User: The residue that catches my eye on this target, a GrpB family protein from Priestia, is a tyrosine on a helix, ringed by acidic and greasy neighbours. What does a nanobody need in order to hold it? These are the chains, numbered sequentially from the first residue shown.
Target: MLGLERGLVKLEPYNDKWSKLFDEERELLSSRLKELIIAIEHVGSTSIEGLFAKPIIDIAIGVSSLDVIIKLKEKVKALGYVEVPVSIEGKHVFARYNEKKITHFLHVMIYNQSLWIDQISFRDYLRSDPDAKIEY
Starting nanobody: DVQLVESGGGVVQPGGSLRLSCVASGYTFRFLLMGWYRQAPGKEREKVAHILVFNITSYADSAKGRFTISRDESKNTVYLQMNSLRPEDTAAYYCRAVTRGELISYWGQGTLVTVSS

Here is the predicted structure of the unmutated complex.
């Protein structure tokens, strides 16, 4: 089952359905955001096969500039996303709820800059080296 | 062109402390991972500690509670503070760095740590 109440920490064994749930949300986001986004990537622990994870789909969205984020906010709000305050410069986070449970996070950042590269490289490293996994 | 140079090894009594340093050159970007491995005589090289992007750290069971890894990103330098040293910590200690993107591993030449009375 997807979703975790805000403030809870509960890890679940890897669920093969997480990849499909990401694909479903990617299709929705691609169709609604279209030219605003450069890339959409499954990130976070649910993107790593075999890893215990919070049952929340983390999605990295790469955009061309911070100005694009203003337009993106209105569109993702219409999809049920609410902005979550973060202290990371250059990163904007949005959460989607089903009732009281967070089901998805969007991590919006400029494509191919340092923060994006860190995120993707970290995911790729964990996918390639099971001994490197650092989990709860 | 990437080179890792370790320093800070030496001889110390049981219960003592050492701080290892590893300076990376030839790479102007932040590494995905920097870390320490060790190899005792007659044994295979084993992980001691890693520090990754987002300041995520990982320690081998043998190092937990005694060793601390840290990084100075401005200098591409990683440190290993080793406290409460034991004779079984005697080994050659090697620095490792993994690049972002291509995930290429680089290794240092090693620095020797000897713990004996």
């Amino acid at each position: 089952m997807l979703g975790l109440e805000r403030g809870l920490v509960k890890l679940e064994p890897y669920n093969d359905k997480w990849s499909k749930l990401f694909d479903e949300e990617r299709e929705l986001l691609s169709s609604r955001l279209k030219e605003l986004i450069i890339a959409i990537e499954h990130v976070g622990s649910t993107s790593i096969e075999g890893l215990f994870a919070k049952p929340i789909i983390d999605i990295a969205i790469g955009v061309s500039s911070l100005d694009v984020i203003i337009k993106l906010k209105e569109k993702v709000k219409a999809l049920g996303y609410v902005e979550v305050p973060v202290s990371i410069e250059g990163k904007h986070v949005f959460a989607r709820y089903n009732e009281k449970k967070i089901t998805h996070f969007l991590h919006v950042m400029i494509y191919n800059q340092s923060l994006w590269i860190d995120q993707i490289s970290f995911r790729d490293y964990l996918r390639s080296d099971p001994d490197a996994k650092i989990e709860y | 062109d990437v080179q890792l140079v370790e320093s800070g090894g030496g001889v110390v009594q049981p219960g003592g402390s050492l701080r290892l340093s590893c300076v990376a050159s030839g790479y102007t970007f932040r590494f995905l991972l920097m870390g320490w491995y060790r190899q005792a005589p007659g044994k295979e090289r084993e992980k001691v500690a890693h520090i990754l992007v987002f300041n995520i750290t990982s320690y081998a069971d043998s190092a937990k509670g005694r060793f601390t890894i840290s990084r100075d990103e401005s200098k591409n330098t990683v440190y290993l503070q080793m406290n409460s040293l034991r004779p079984e910590d005697t080994a050659a200690y090697y620095c490792r760095a993994v690049t972002r993107g291509e995930l290429i591993s680089y290794w240092g030449q090693g620095t020797l740590v000897t713990v004996s009375s």

Model: That tyrosine is target Tyr125. Near it lie target Phe122, Ser121, Asp124 and Asp118, with a loop from Asp129 to Tyr136 alongside. The structures and the verdicts here all come from prediction; nothing has been measured. At the start, binder Leu32, Leu33, Leu52 and Leu103 lie against Tyr125, while binder Arg30 and Arg100 form salt bridges with Asp118.

User: Trial 1 is I56F, in CDR2. What does the isoleucine do, and does a phenylalanine serve better?

Model: Ile56 rests on target Phe122. With the replacement, predicted binding is essentially unchanged, so the start remains the running best. Phe56 keeps Phe122 and adds Tyr136, but Arg100 loses some packing on Asp118. The gain and loss may roughly cancel.

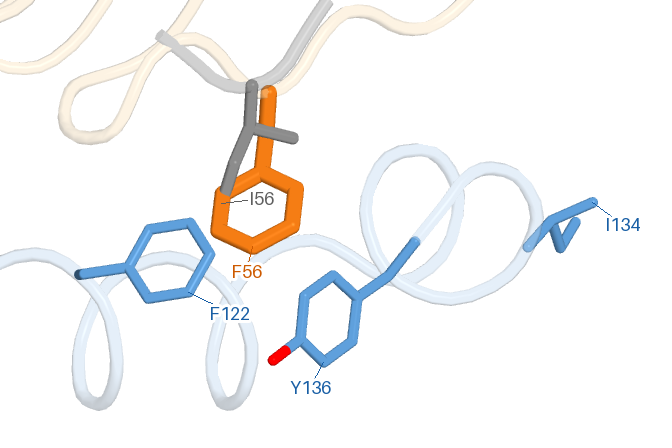
I56F, with the old side chain in gray, the new one in orange and target Phe122, Ile134 and Tyr136 in blue. Only one of the repeated predictions is pictured each time, with dashes for its possible hydrogen bonds; a bond that most other predictions lack is treated as absent in the text.

User: Trial 2 pairs R30N in CDR1 with I56H in CDR2. What is at stake?

Model: Arg30 has a hydrogen bond to target Ser114 and a salt bridge with Asp118; Ile56 covers Phe122. The pair is inferior by the score, and the running best stands. Neither new side chain is placed reliably. Asparagine has no charge to offer Asp118, a likely part of the cost, though the two replacements can't be separated.

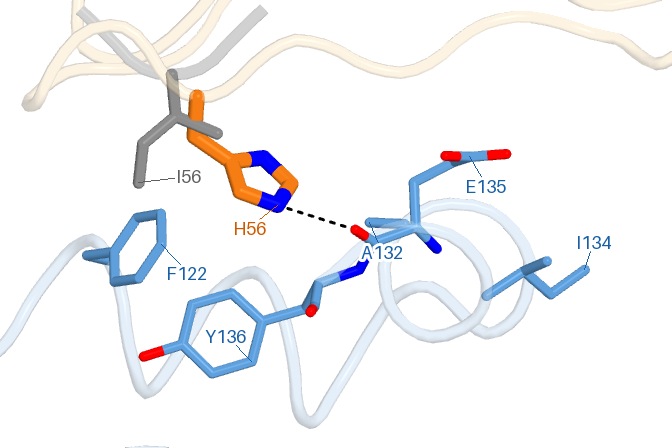
I56H beside target Phe122, Ala132, Ile134, Glu135 and Tyr136.

User: Trial 3 is L33H alone, in CDR1. Leu33 touches only Tyr125, so how much does it matter?

Model: A great deal: the replacement is predicted to destabilize the complex severely, and it is not kept. The model gives His33 no dependable position. Histidine is more polar than leucine, so it probably suits this greasy contact poorly.

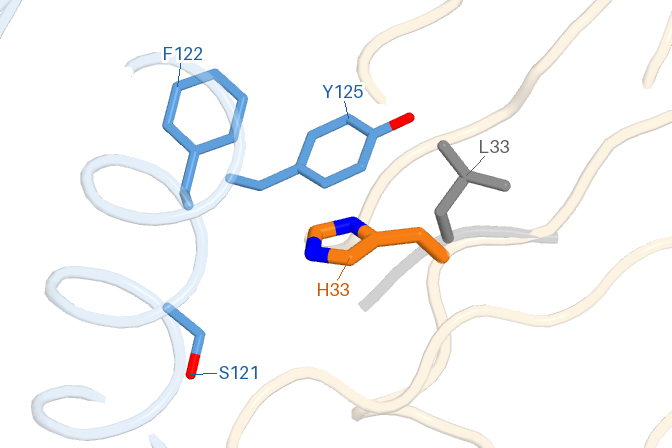
L33H, laid onto the earlier design's pose, near target Ser121, Phe122 and Tyr125.

User: Trial 4 combines L32M in CDR1 with R100T in CDR3. What do the originals hold?

Model: Leu32 lies against Ser121, Phe122 and Tyr125. Arg100 hydrogen-bonds to Ser114, both side chain and backbone, packs on Ile117 and Asp118, and forms a salt bridge with Asp118. Predicted binding is reduced, so the running best is unchanged. The new contacts can't be read with confidence. Losing arginine's charge may contribute, but methionine could share the blame.

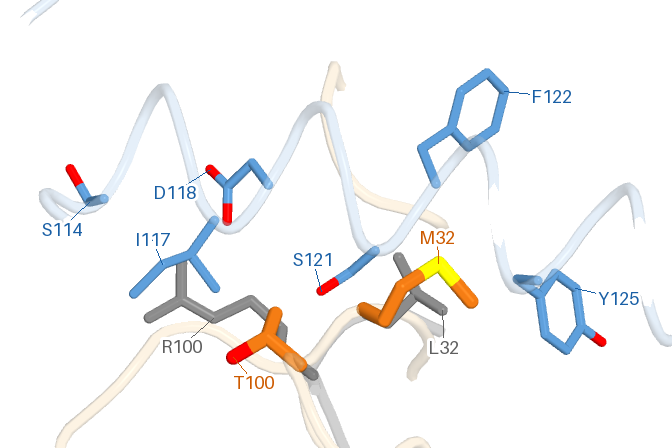
R100T and L32M near target Ser114, Ile117, Asp118, Ser121, Phe122 and Tyr125.

User: Trial 5 joins F54V in CDR2 to R96K in CDR3. Are both residues busy?

Model: Unequally. Phe54 packs on Asp118, Gln119 and Phe122, whereas Arg96 only grazes Tyr125. Together the replacements are expected to hurt badly, and neither is carried forward. No trustworthy contacts emerge for either. Valine is much smaller than phenylalanine and lacks its ring, which may leave Phe122 poorly covered; the lysine's share is unknown.

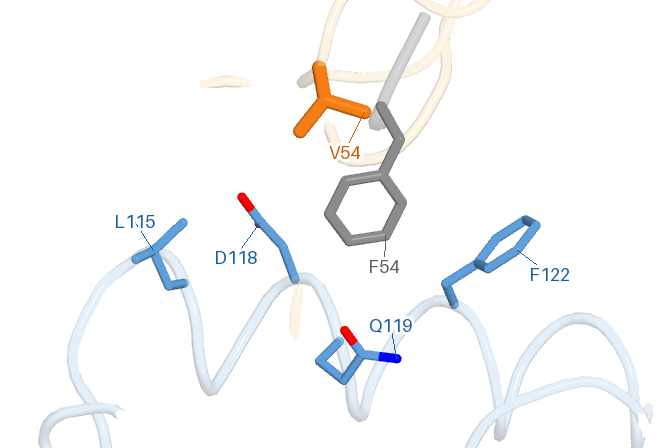
F54V near target Leu115, Asp118, Gln119 and Phe122.

User: Trial 6 puts glycine at two CDR3 positions, R100G plus L103G. What would disappear?

Model: Arg100's hydrogen bonds and salt bridge, along with Leu103's packing on Asp124 and Tyr125. The pair is far inferior by the score, leaving the running best as it was. Glycine has no side chain to replace either set of contacts, which is probably why, although the trial doesn't divide the damage.

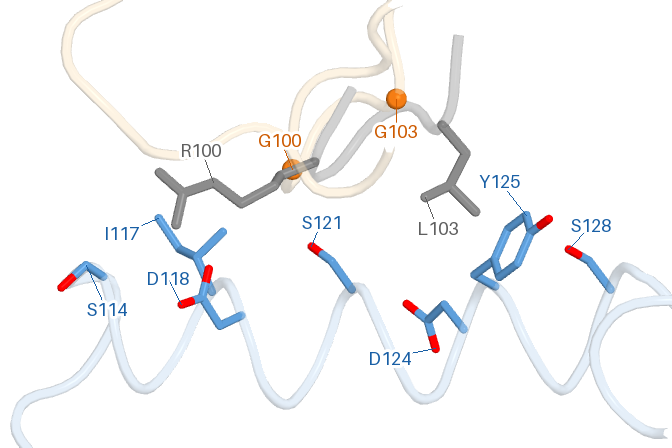
R100G and L103G near target Ser114, Ile117, Asp118, Ser121, Asp124, Tyr125 and Ser128.

User: Trial 7 is gentler: L103V alone. Leucine to valine stays greasy, so is that enough?

Model: Not by these predictions. Leu103 packs on Asp124 and Tyr125, and trimming it is predicted to destabilize the complex strongly; leucine stays. Val103 has no settled pose. Being shorter, it may fill the space against Tyr125 less well.

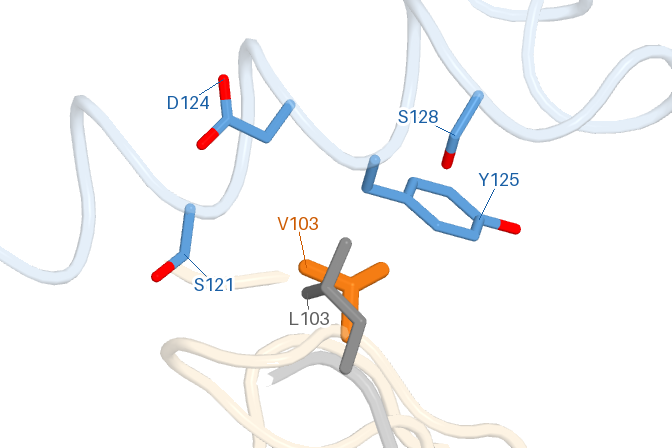
L103V near target Ser121, Asp124, Tyr125 and Ser128.

User: Trial 8 keeps the length but adds polarity at the same place, L103Q. Does that work against Asp124 and Tyr125?

Model: Predicted binding is again greatly reduced, and the running best keeps Leu103. The glutamine's contacts are uncertain. Its polar end is likely a poor substitute for a greasy one here.

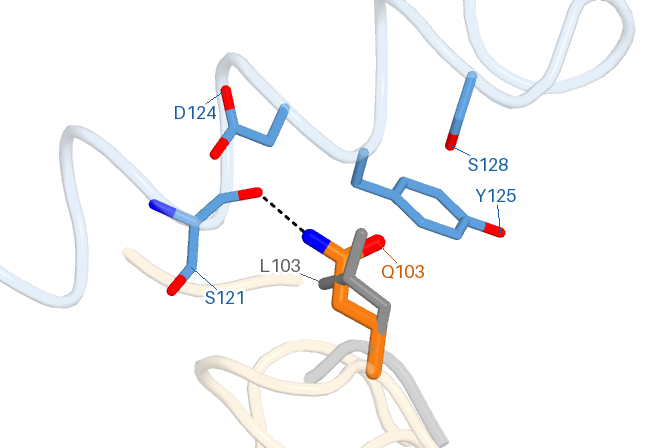
L103Q near target Ser121, Asp124, Tyr125 and Ser128.

User: Trial 9 makes two leucines polar: L33N in CDR1 and L52T in CDR2. What do they cover?

Model: Leu33 packs on Tyr125, and Leu52 on both Phe122 and Tyr125. The double replacement is expected to hurt severely, so it is dropped. Neither new residue is modelled confidently. Both are smaller and more polar, which would weaken cover over two aromatic rings, but the trial can't say which matters more.

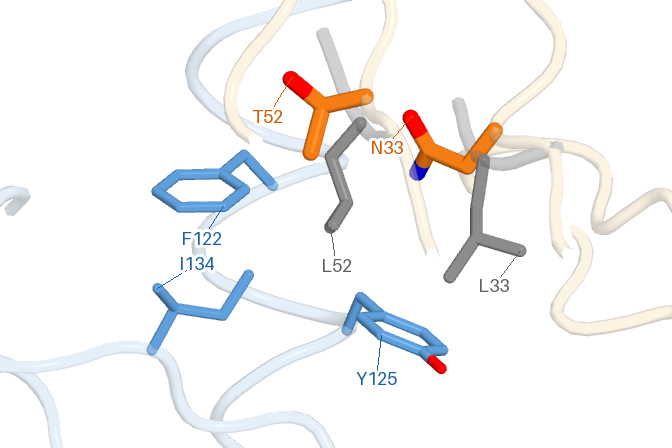
L52T and L33N, laid onto the earlier design's pose, near target Phe122, Tyr125 and Ile134.

User: Trial 10 is L32T in CDR1 plus F54H in CDR2. What is being exchanged?

Model: Leu32's packing on Ser121, Phe122 and Tyr125, and Phe54's on Asp118, Gln119 and Phe122. By the score the pair is much inferior, and the running best is still the start. The new side chains have no clear placement. Greasy surface is lost at both positions, a plausible cause that remains shared between them.

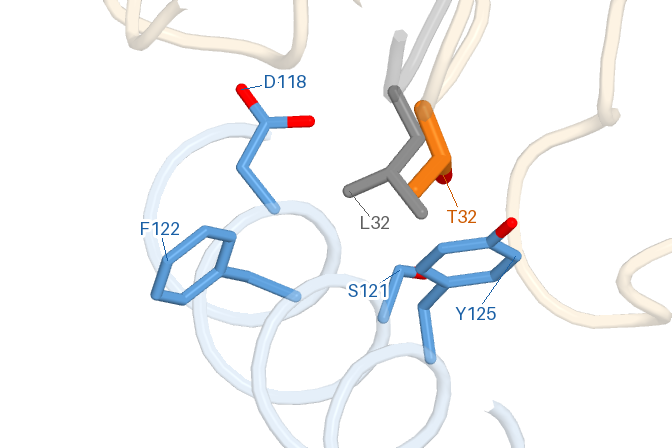
L32T near target Asp118, Ser121, Phe122 and Tyr125.

User: Trial 11 is L52Y alone. Leu52 sits on Phe122 and Tyr125; can a tyrosine take over?

Model: Yes: the replacement is predicted to stabilize the complex, and L52Y joins the running best. Tyr52 touches the same two target residues, while neighbouring Val53 loses Phe122. The contact list shows no clear gain, but an aromatic ring may suit these aromatic partners.

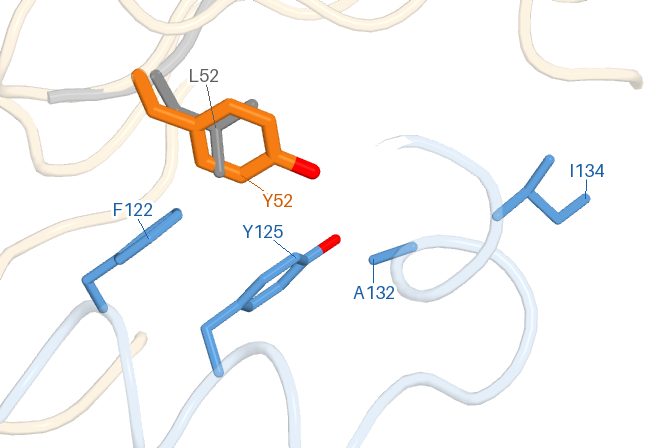
L52Y near target Phe122, Tyr125, Ala132 and Ile134.

User: Trial 12 starts from that design and adds L32Y in CDR1 with I56F in CDR2. Do more rings help?

Model: Leu32 contacts Ser121, Phe122 and Tyr125; Ile56 contacts Phe122. Here predicted binding falls sharply, and the running best keeps both originals. Neither ring is confidently placed. Since I56F alone made little difference in the start, the bulkier Tyr32 is the likelier culprit, though this background differs.

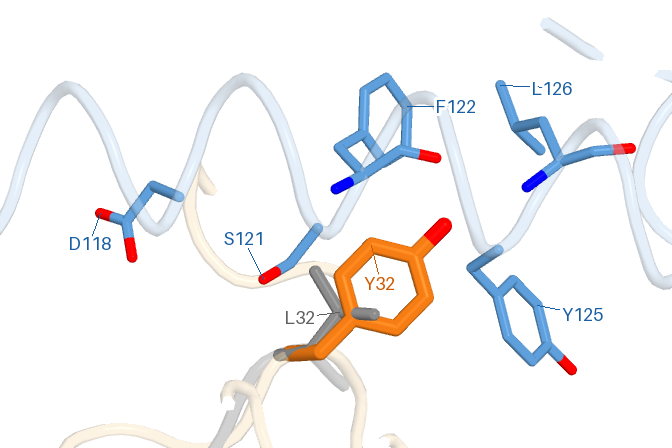
L32Y, laid onto the earlier design's pose, near target Asp118, Ser121, Phe122, Tyr125 and Leu126.

User: Trial 13 brings I56F back, now with R100S in CDR3. Arg100 holds Ser114 and Asp118, so can a serine stand in?

Model: The pair is superior by the score, and both replacements enter the running best. Ser100 keeps only a hydrogen bond to Asp118. Phe56 now reaches Phe122, Ile134, Glu135 and Tyr136, and Tyr52 gains Ile134, though Leu103 loses packing on Asp124 and Tyr125. Broader aromatic contact may outweigh the lost salt bridge, but credit belongs to the pair.

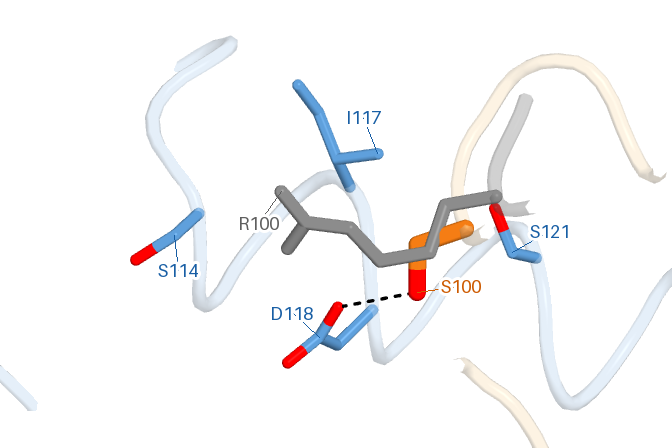
R100S near target Ser114, Ile117, Asp118 and Ser121.

User: Trial 14 puts asparagine at two places, L32N in CDR1 and V53N in CDR2. What did the old residues touch?

Model: Leu32 touches Ser121, Phe122 and Tyr125; Val53 touches Asp118 and Phe122. The replacements are predicted to destabilize the complex strongly, so the running best stands. Their contacts are unresolved. Two polar side chains in place of greasy ones probably fit Phe122 badly, with the individual effects unknown.

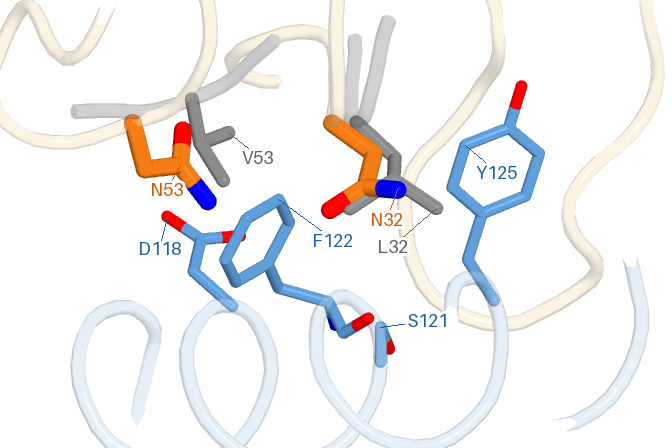
L32N and V53N near target Asp118, Ser121, Phe122 and Tyr125.

User: Trial 15 restores the arginine, S100R, and adds F54Y in CDR2. Is the old salt bridge worth having again?

Model: Ser100 has its hydrogen bond to Asp118, and Phe54 its packing on Asp118, Gln119 and Phe122. Predicted binding is reduced, and neither replacement is kept. Arg100 does recover the salt bridge and the bonds to Ser114, and Tyr54 hydrogen-bonds to Asp118. But Phe56 loses Phe122 and Tyr136, and Tyr54 no longer covers Phe122. The polar gains may not repay that lost aromatic packing.

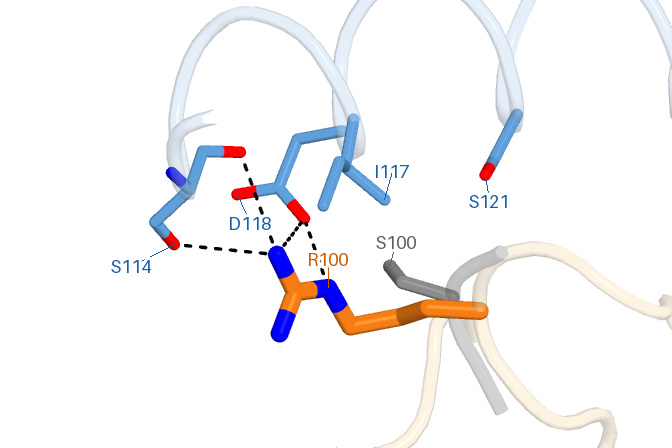
S100R near target Ser114, Ile117, Asp118 and Ser121.

User: Trial 16 is L32I in CDR1 plus S58E in CDR2. Isn't a glutamate risky near so many acids?

Model: Leu32 lies on Ser121, Phe122 and Tyr125, and Ser58 on Ile134. The pair is expected to help, and both replacements join the running best. Ile32 keeps Ser121 and Tyr125 but gives up Phe122. Glu58 does sit near Asp129, an unfavourable like charge, yet it hydrogen-bonds to the backbone of Lys133 and packs on Ala132. Binder Lys47 also gains a salt bridge with Asp129. These polar links may explain the gain, but the two effects aren't separated.

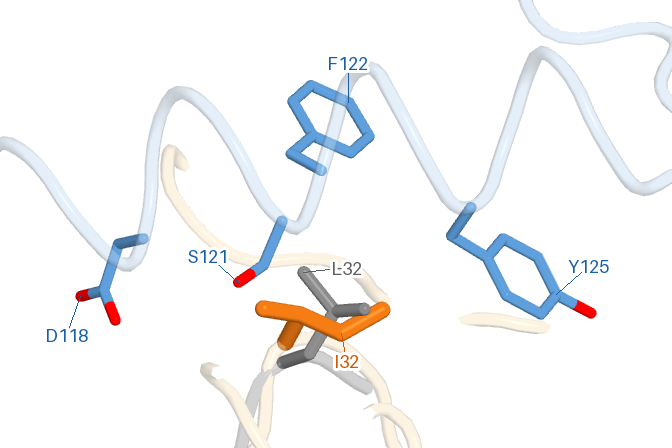
L32I near target Asp118, Ser121, Phe122 and Tyr125.

User: Trial 17 combines L33H with L103I. What do those leucines hold now?

Model: Leu33 packs on Tyr125, and Leu103 on Ser121, Asp124 and Tyr125. The pair is far inferior by the score and is not adopted. Neither new residue has a reliable pose. L33H was just as harmful alone, so the histidine may account for much of this, and isoleucine at 103 remains unjudged.

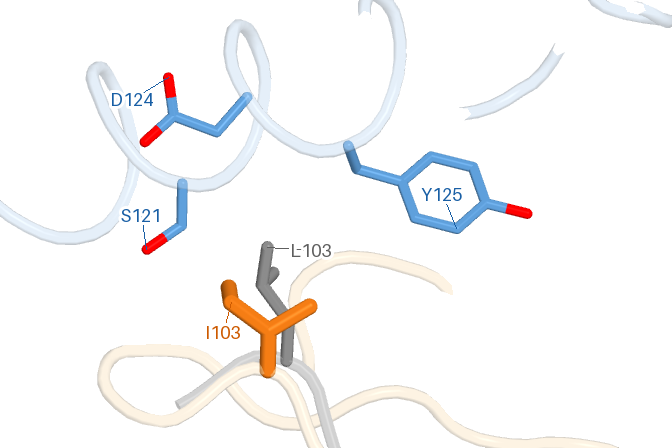
L103I, laid onto the earlier design's pose, near target Ser121, Asp124 and Tyr125.

User: Which design stands as the overall best, then?

Model: The one from trial 16, carrying L32I, L52Y, I56F, S58E and R100S. It is predicted to be far better than the start.
Best design: DVQLVESGGGVVQPGGSLRLSCVASGYTFRFILMGWYRQAPGKEREKVAHIYVFNFTEYADSAKGRFTISRDESKNTVYLQMNSLRPEDTAAYYCRAVTSGELISYWGQGTLVTVSS

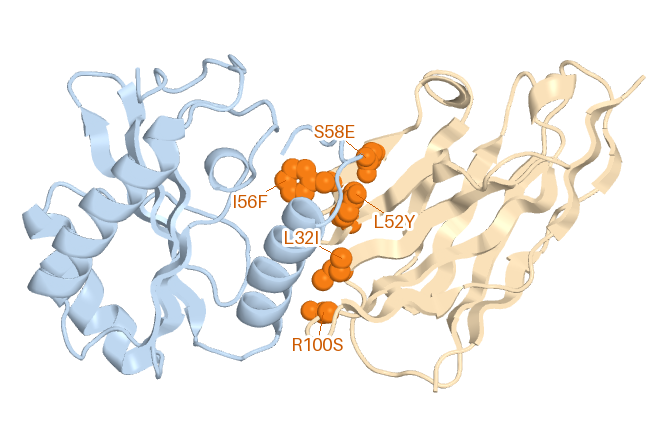
The whole complex, target pale blue and binder pale orange, with the side chains that differ from the start as orange spheres.

User: So what does this target want from a binder?

Model: The predictions favor a greasy, partly aromatic surface over target Tyr125 and Phe122, edged by a few polar links. Leucine at 33 and 103 is the firmest lesson: histidine at 33, and valine or glutamine at 103, each hurt badly alone. Tyrosine at 52 helps alone. Phenylalanine at 56 is neutral alone in the start and part of a winning pair later.

Position 32 seems to want a mid-sized greasy residue, leucine or isoleucine; threonine, asparagine, tyrosine and methionine all sit in losing pairs. Phenylalanine at 54 and valine at 53 look worth keeping, though they too were tested only in pairs.

For charge, Arg30 keeps its salt bridge with Asp118, so a second arginine at 100 seems unnecessary; serine there keeps a hydrogen bond, while threonine and glycine appear only in losing pairs. Glu58 can reach Lys133's backbone, with Lys47 and Asp61 pairing with Asp129 and Lys133. What to avoid is polar or undersized side chains facing Tyr125 and Phe122.